Biochemist: The target is a response regulatory domain-containing protein from Hyphomicrobiales: MASLQELNARDIQRPAVLIVEDEPLLRIHAADIVEEAGFIAIEANNADEAVRILENRNDIVLLFTDVQMPGSMDGLKLAHAVRNRWPPIKIVIVSGHLQVAKNDLPHDSRFFGKPFETTKMIAELRALIG

The starting binder is: SEEEEREFRRAYRRYARRLRRRARERYIREMREAGGGSDEDIEEAADEFVDGLEKSPEFIELVYALAEVYVEARQ

Predicted starting complex, target first:
């Protein structure tokens, strides 16, 4: 285990995960997962807020976005925009609908069903960001 | 089975506690940012809010689904 000083230094430089979800309880659940995985959780209710956050921060390493927000193409359009404008950012997409067309997903994105299982999602975030 | 039901109840309680705690923390943060009352008043309001939240269909349905997925993943 790292010393307290090493843990504190690492916490100062912790990467952030941007969570984009309009359902409050699911957003809270996602934030809990992100924090348990060891990362800073930054929350957005919609794609416009997410873009504003991305334009004003440089510590976001992963986008965690719901495709099934109001105007569900907004989440998918957001994911494509992030792939194009911030290529190093990893992309995790969640949906309650199992038949999201895989051809519509951005390159190198990961897809998970809702509700997402906590332990599996923590492990995936750690592996992607790690 | 009885083992699965016992595991489900444990998972349900665990998810409910975590979601309640996080919802409470968010409520407190938002009330402080909005210039709410004293810390004591905000914390009392937060407890009342999450007590009501835990009884809501949305909360129950989410936690139930999470517990089911957890138990199914362990088979």
């Amino acid at each position: 285990m790292a010393s307290l000083q090493e843990l504190n230094a690492r916490d100062i430089q912790r990467p952030a995960v941007l969570i984009v979800e309009d359902e409050p309880l699911l957003r809270i659940h996602a934030a809990d997962i992100v924090e348990e995985a060891g990362f800073i959780a930054i929350e957005a209710n919609n794609a416009d807020e997410a873009v504003r956050i991305l334009e004003n921060r440089n510590d976001i390493v992963l986008l965690f976005t719901d495709v099934q927000m109001p105007g569900s193409m907004d989440g998918l359009k957001l994911a494509h925009a992030v792939r194009n404008r911030w290529p190093p950012i990893k992309i995790v997409i969640v949906s309650g609908h199992l038949q999201v067309a895989k051809n519509d997903l951005p390159h190198d994105s990961r897809f998970f069903g809702k509700p997402f299982e906590t332990t599996k999602m923590i492990a995936e975030l750690r592996a992607l960001i790690g | 089975s009885e083992e699965e039901e016992r595991e489900f109840r444990r998972a349900y309680r665990r998810y409910a506690r975590r979601l309640r705690r996080r919802a409470r923390e968010r409520y407190i943060r938002e009330m402080r940012e909005a210039g709410g009352g004293s810390d004591e008043d905000i914390e009392e309001a937060a407890d009342e809010f999450v007590d009501g939240l835990e009884k809501s269909p949305e909360f129950i349905e989410l936690v139930y689904a999470l517990a089911e997925v957890y138990v199914e993943a362990r088979q």

Structural biologist: All structures and binding outcomes here are computed, not measured.

Biochemist: Arg22, in the binder's first helix, rests on target Ile28 and forms salt bridges with target Glu35 and Glu43. In the model, does Arg22Tyr tighten or loosen the complex?

Structural biologist: It loosens the modelled complex, and no reliable pose emerges. Tyrosine probably cannot replace a positive charge beside those acidic residues.

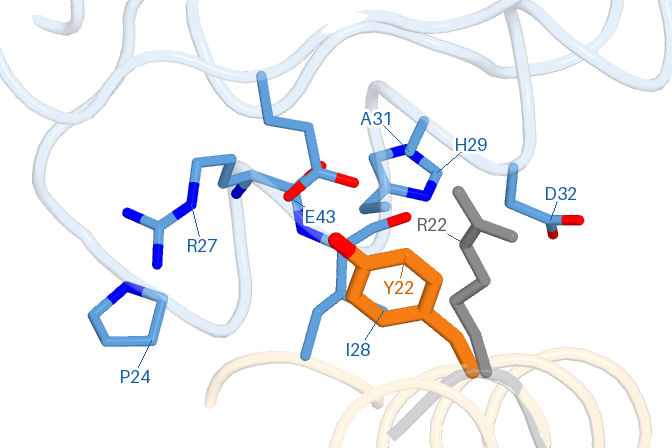
Arg22Tyr overlaid on the earlier pose near target Ile28, Asp32 and Glu43, with the old side chain gray, the new one orange and target residues blue. These views use one predicted model apiece and draw its polar contacts as dashes; the text counts only contacts that most of the models share.

Biochemist: Binder Leu19 contacts target Ile28 and His29, and binder Leu53, in the second helix, contacts target Leu25. Should I expect Leu19Val + Leu53Met to boost binding?

Structural biologist: No, expect a decline, with the binder's placement uncertain. Shorter valine or more flexible methionine may spoil the nonpolar fit.

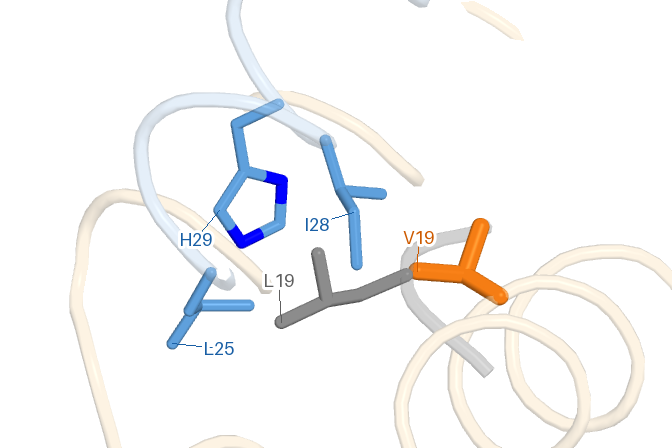
Leu19Val with target Leu25, Ile28 and His29.

Biochemist: Binder Tyr15 lies against target Thr118, while binder Ala23 grazes target Ile28. Tyr15His + Ala23Val: keep or toss?

Structural biologist: Keep; predicted binding improves, making this the baseline. His15 has no steady contact, but Val23 settles against target Ile28, and binder Ala65 gains target Pro115. Extra nonpolar contact plausibly helps, though neither substitution is tested alone.

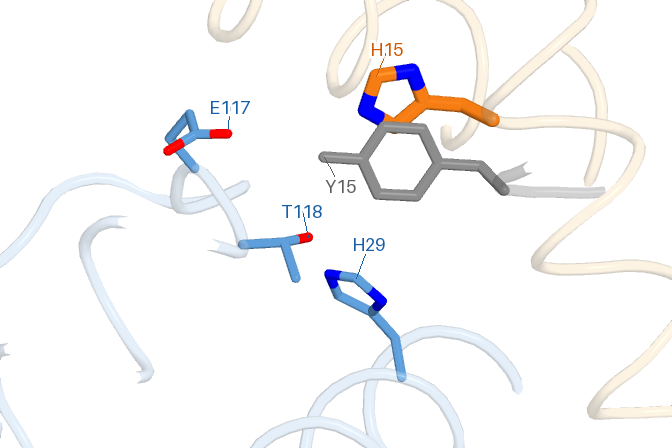
Tyr15His with target His29, Glu117 and Thr118.

Biochemist: Binder Arg22 now pairs with target Asp32, and Val69, in the binder's third helix, touches target Glu117. How does binding shift with Arg22Lys + Val69Ala?

Structural biologist: Upward in the prediction, so both carry forward. Lys22 touches target Asp32 without the salt bridge. Ala69 meets target Pro115 and Glu117, and binder Ala73 gains that glutamate, although binder Leu66 loses the proline. The smaller alanine may let the helix sit closer to this loop.

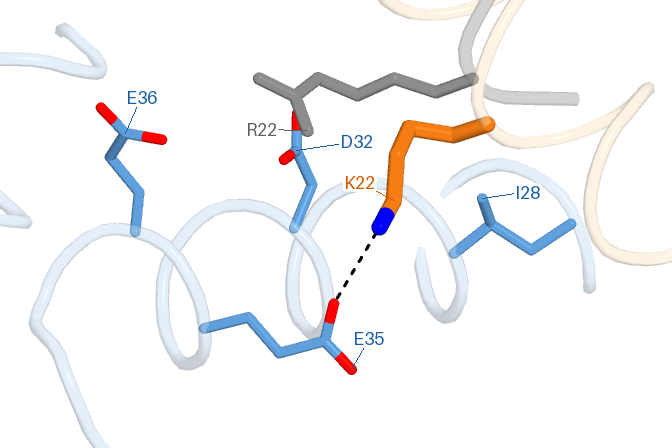
Arg22Lys with target Ile28, Asp32, Glu35 and Glu36.

Biochemist: Binder His15 only brushes target Thr118, and binder Glu68 has no lasting contact. Does His15Ser + Glu68Met tighten or loosen the complex?

Structural biologist: It loosens the computed complex. Neither new residue engages the target steadily, so the contacts don't explain why.

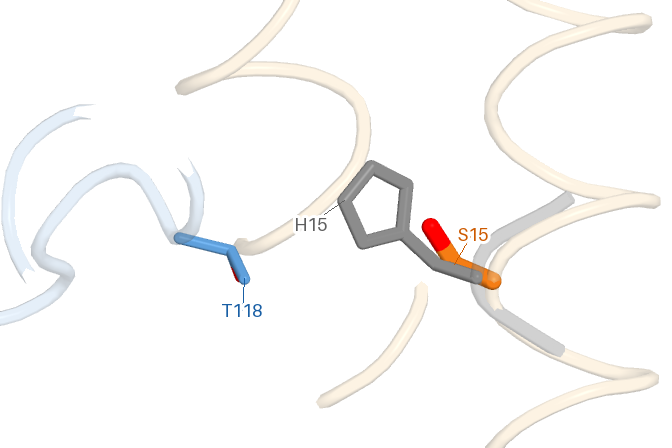
His15Ser with target Thr118.

Biochemist: Binder Arg18 leans on target Asp32 and forms salt bridges to it and target Glu36. Should I expect a boost from Arg18Lys?

Structural biologist: No, a decline is likely. Lysine retains both salt bridges but loses the snug contact with Asp32, suggesting that charge alone is insufficient here.

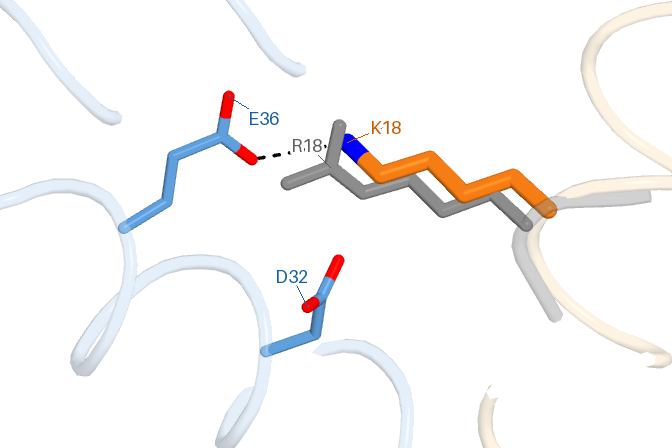
Arg18Lys with target Asp32 and Glu36.

Biochemist: Binder Arg18 and Lys22 both touch target Asp32, and binder Val23 touches target Ile28. Keep or toss Arg18Trp + Lys22Arg + Val23Ile?

Structural biologist: Toss; predicted binding worsens sharply, with no dependable pose. All three side chains grow, so crowding is plausible, and tryptophan cannot form salt bridges.

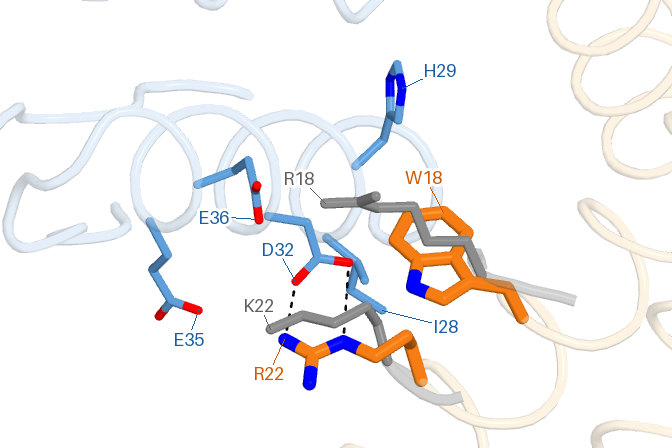
Lys22Arg and Arg18Trp with target Ile28, His29, Asp32, Glu35 and Glu36.

Biochemist: Phe59, in the binder's third helix, just reaches target Leu25. How does binding shift, if at all, with Phe59Trp?

Structural biologist: It is predicted to shift downward. Tryptophan contacts Leu25 more fully, but binder Leu53 loses its hold there. The larger ring may simply displace a useful neighbour.

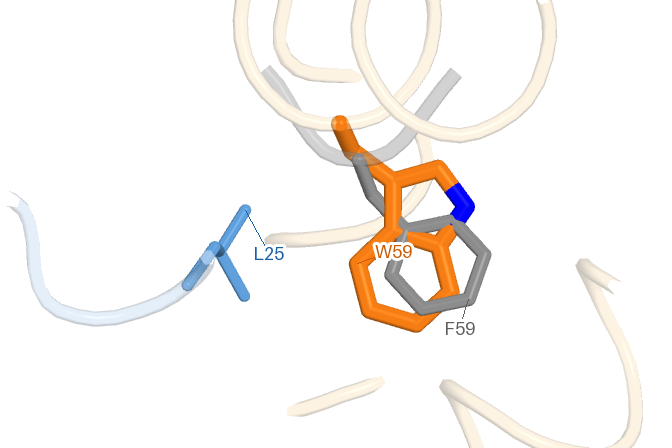
Phe59Trp with target Leu25.

Biochemist: Binder Arg26 lies along target Ile28 and pairs with target Glu43; binder Leu66 rests on target His29. Does Arg26Glu + Leu66Val tighten or loosen things?

Structural biologist: The modelled complex loosens greatly, and the pose changes. Glu26 ends up against target Met1 and Leu7, and Val66 against target Ile12. Repulsion from Glu43 and a shorter reach toward His29 could both disfavor the original site.

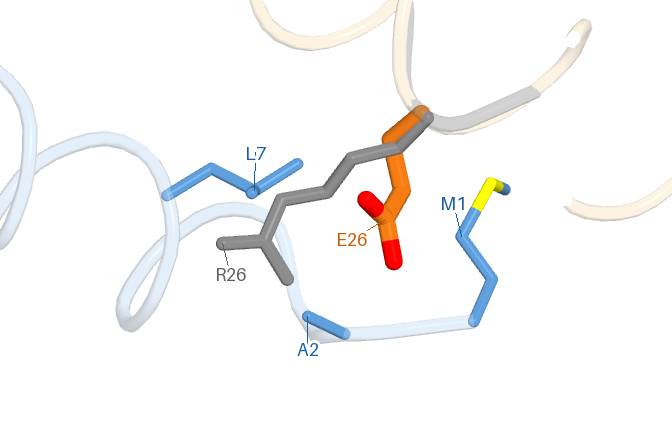
Arg26Glu with target Met1, Ala2 and Leu7, the old binder overlaid on the new pose.

Biochemist: Binder Leu66 contacts target His29, and binder Ala69 contacts target Pro115 and Glu117. Should I expect Leu66Ala + Ala69Pro to boost binding?

Structural biologist: No, expect a steep decline, with no trustworthy pose. Alanine removes most of leucine's contact surface, and proline probably disrupts the helix.

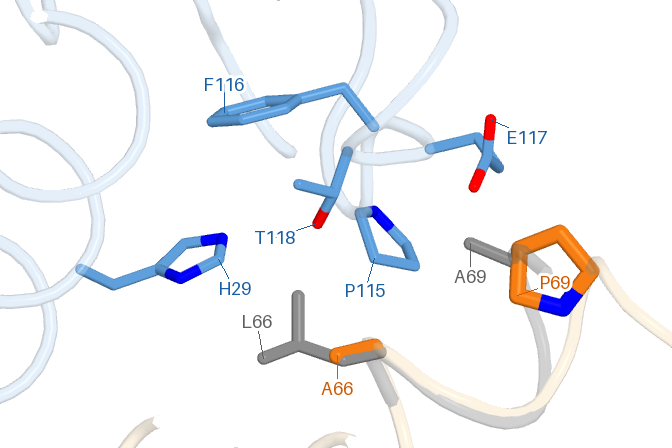
Ala69Pro and Leu66Ala overlaid on the earlier pose near target His29, Pro115 and Glu117.

Biochemist: Binder Leu62 sits against target Leu25 and Leu26, while binder Tyr70 skims target Glu117. Keep or toss Leu62Met + Tyr70Phe?

Structural biologist: Toss; computed binding is much worse. Met62 keeps both leucines and adds target His29, and Phe70 still skims the glutamate. However, binder Leu53 loses target Leu25, and binder Arg26 approaches the like-charged target Arg27. These knock-on changes may outweigh the added contact.

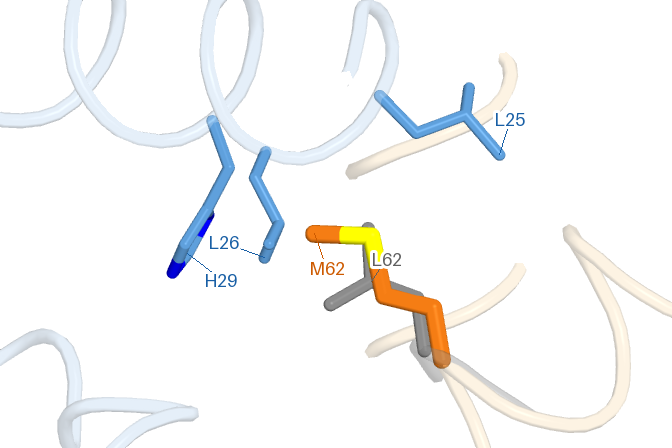
Leu62Met with target Leu25, Leu26 and His29.

Biochemist: Again, binder Arg26 meets target Ile28 and Glu43, and binder Leu66 meets target His29. How does binding shift with Arg26Glu + Leu66Pro?

Structural biologist: Far downward in the model, which finds no convincing placement. Charge reversal and a proline within a helix are both plausible causes.

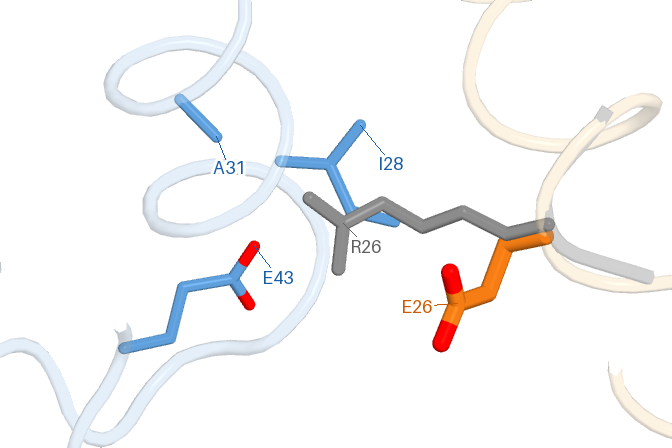
Arg26Glu overlaid on the earlier pose near target Ile28, Ala31 and Glu43.

Biochemist: Glu58, in the binder's third helix, grazes target Leu25. Does Glu58Lys tighten or loosen the complex?

Structural biologist: It tightens the predicted complex and joins the baseline. Lys58 lightly touches target Glu23 as well as Leu25. Replacing a negative charge with a positive one near that glutamate probably helps, even without a salt bridge.

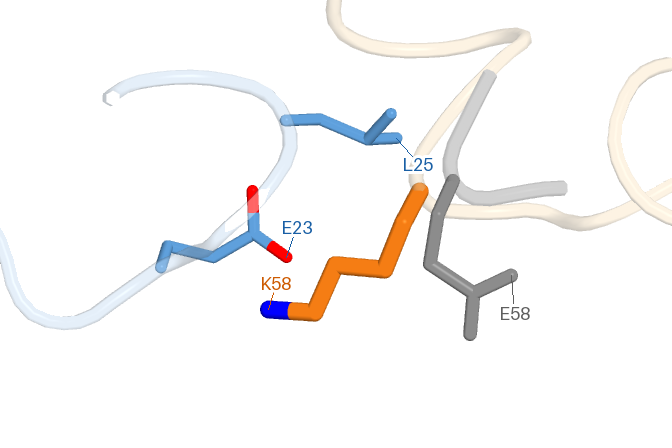
Glu58Lys with target Glu23 and Leu25.

Biochemist: Binder Glu72, further along that helix, has no steady target contact. Should I expect a boost from Glu72Arg?

Structural biologist: No, expect little change, so the baseline stands. Arginine finds no partner either, presumably leaving its charge too distant to matter.

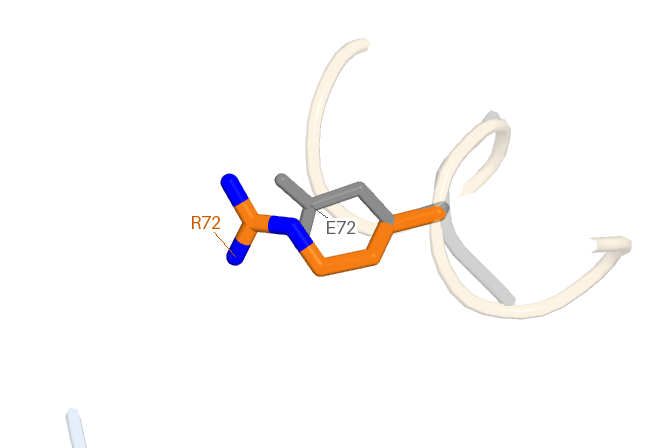
Glu72Arg, with no target residue close enough to draw.

Biochemist: Binder Arg18 bridges to target Asp32 and Glu36, binder Ala65 touches target Pro115, and binder Arg74 has no regular partner. Keep or toss Arg18His + Ala65Gly + Arg74His?

Structural biologist: Keep all three; predicted binding improves. His18 trades the salt bridges for a hydrogen bond and close contact with target Asp32. Gly65 only brushes target Pro115, His74 grazes target Glu117, and binder Leu62 gains target His29. A close fit at Asp32 may matter more than charge, but the credit cannot be assigned.

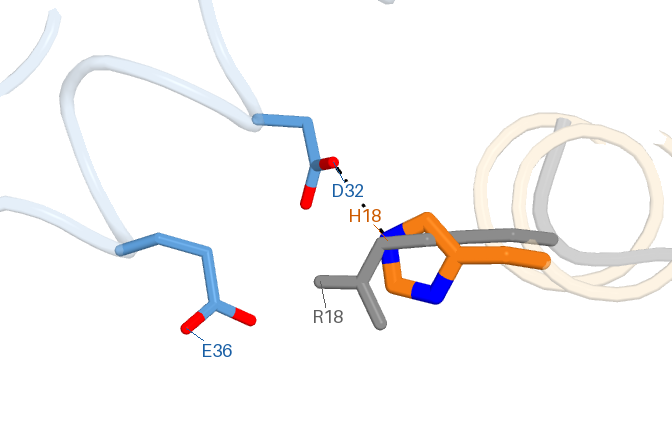
Arg18His with target Asp32 and Glu36.

Biochemist: Binder Arg26 still contacts target Ile28 and Glu43, and binder Phe59 now sits against target Leu25. How does binding shift with Arg26Lys + Phe59Trp?

Structural biologist: Sharply downward in the prediction. Lys26 retains target Ile28 but loses the salt bridge, while Trp59 stays on target Leu25. Tryptophan is already unfavorable alone, and the lost bridge may add to that.

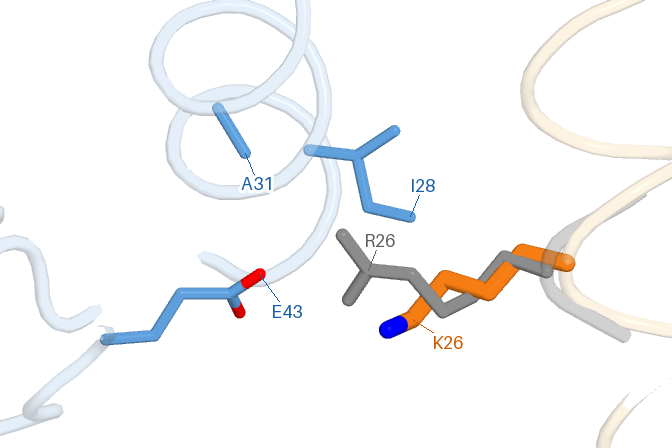
Arg26Lys with target Ile28, Ala31 and Glu43.

Biochemist: Which design is best overall?

Structural biologist: The one carrying Tyr15His + Arg18His + Arg22Lys + Ala23Val + Glu58Lys + Ala65Gly + Val69Ala + Arg74His. It is predicted to bind far better than the start, with a confidently modelled interface. Its sequence is: SEEEEREFRRAYRRHARHLRRKVRERYIREMREAGGGSDEDIEEAADEFVDGLEKSPKFIELVYGLAEAYVEAHQ

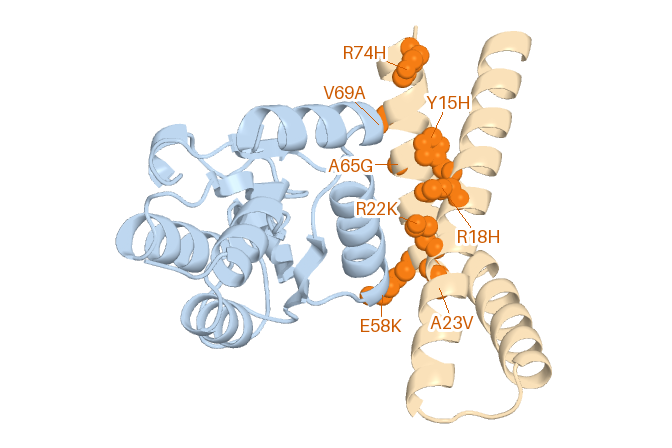
The final complex, with the target pale blue, the binder pale orange and side chains that differ from the start as orange spheres.

Biochemist: What does this target want from a binder?

Structural biologist: The predictions favor nonpolar side chains along the target helix bearing Leu25, Leu26, Ile28 and His29, supplied by binder Leu19, Val23, Phe59, Leu62 and Leu66. Around them, polar or positive groups suit the target's acids: binder His18 and Lys22 at Asp32, binder Arg26 at Glu43, and binder Lys58 at Glu23. Small alanines at binder positions 69 and 73 fit beside target Glu117.

The predictions disfavor lysine at binder position 18, tyrosine at 22 and tryptophan at 59. Replacing binder Arg26, shortening binder Leu66 and putting proline in the third helix also look risky, though those changes appear only in combinations.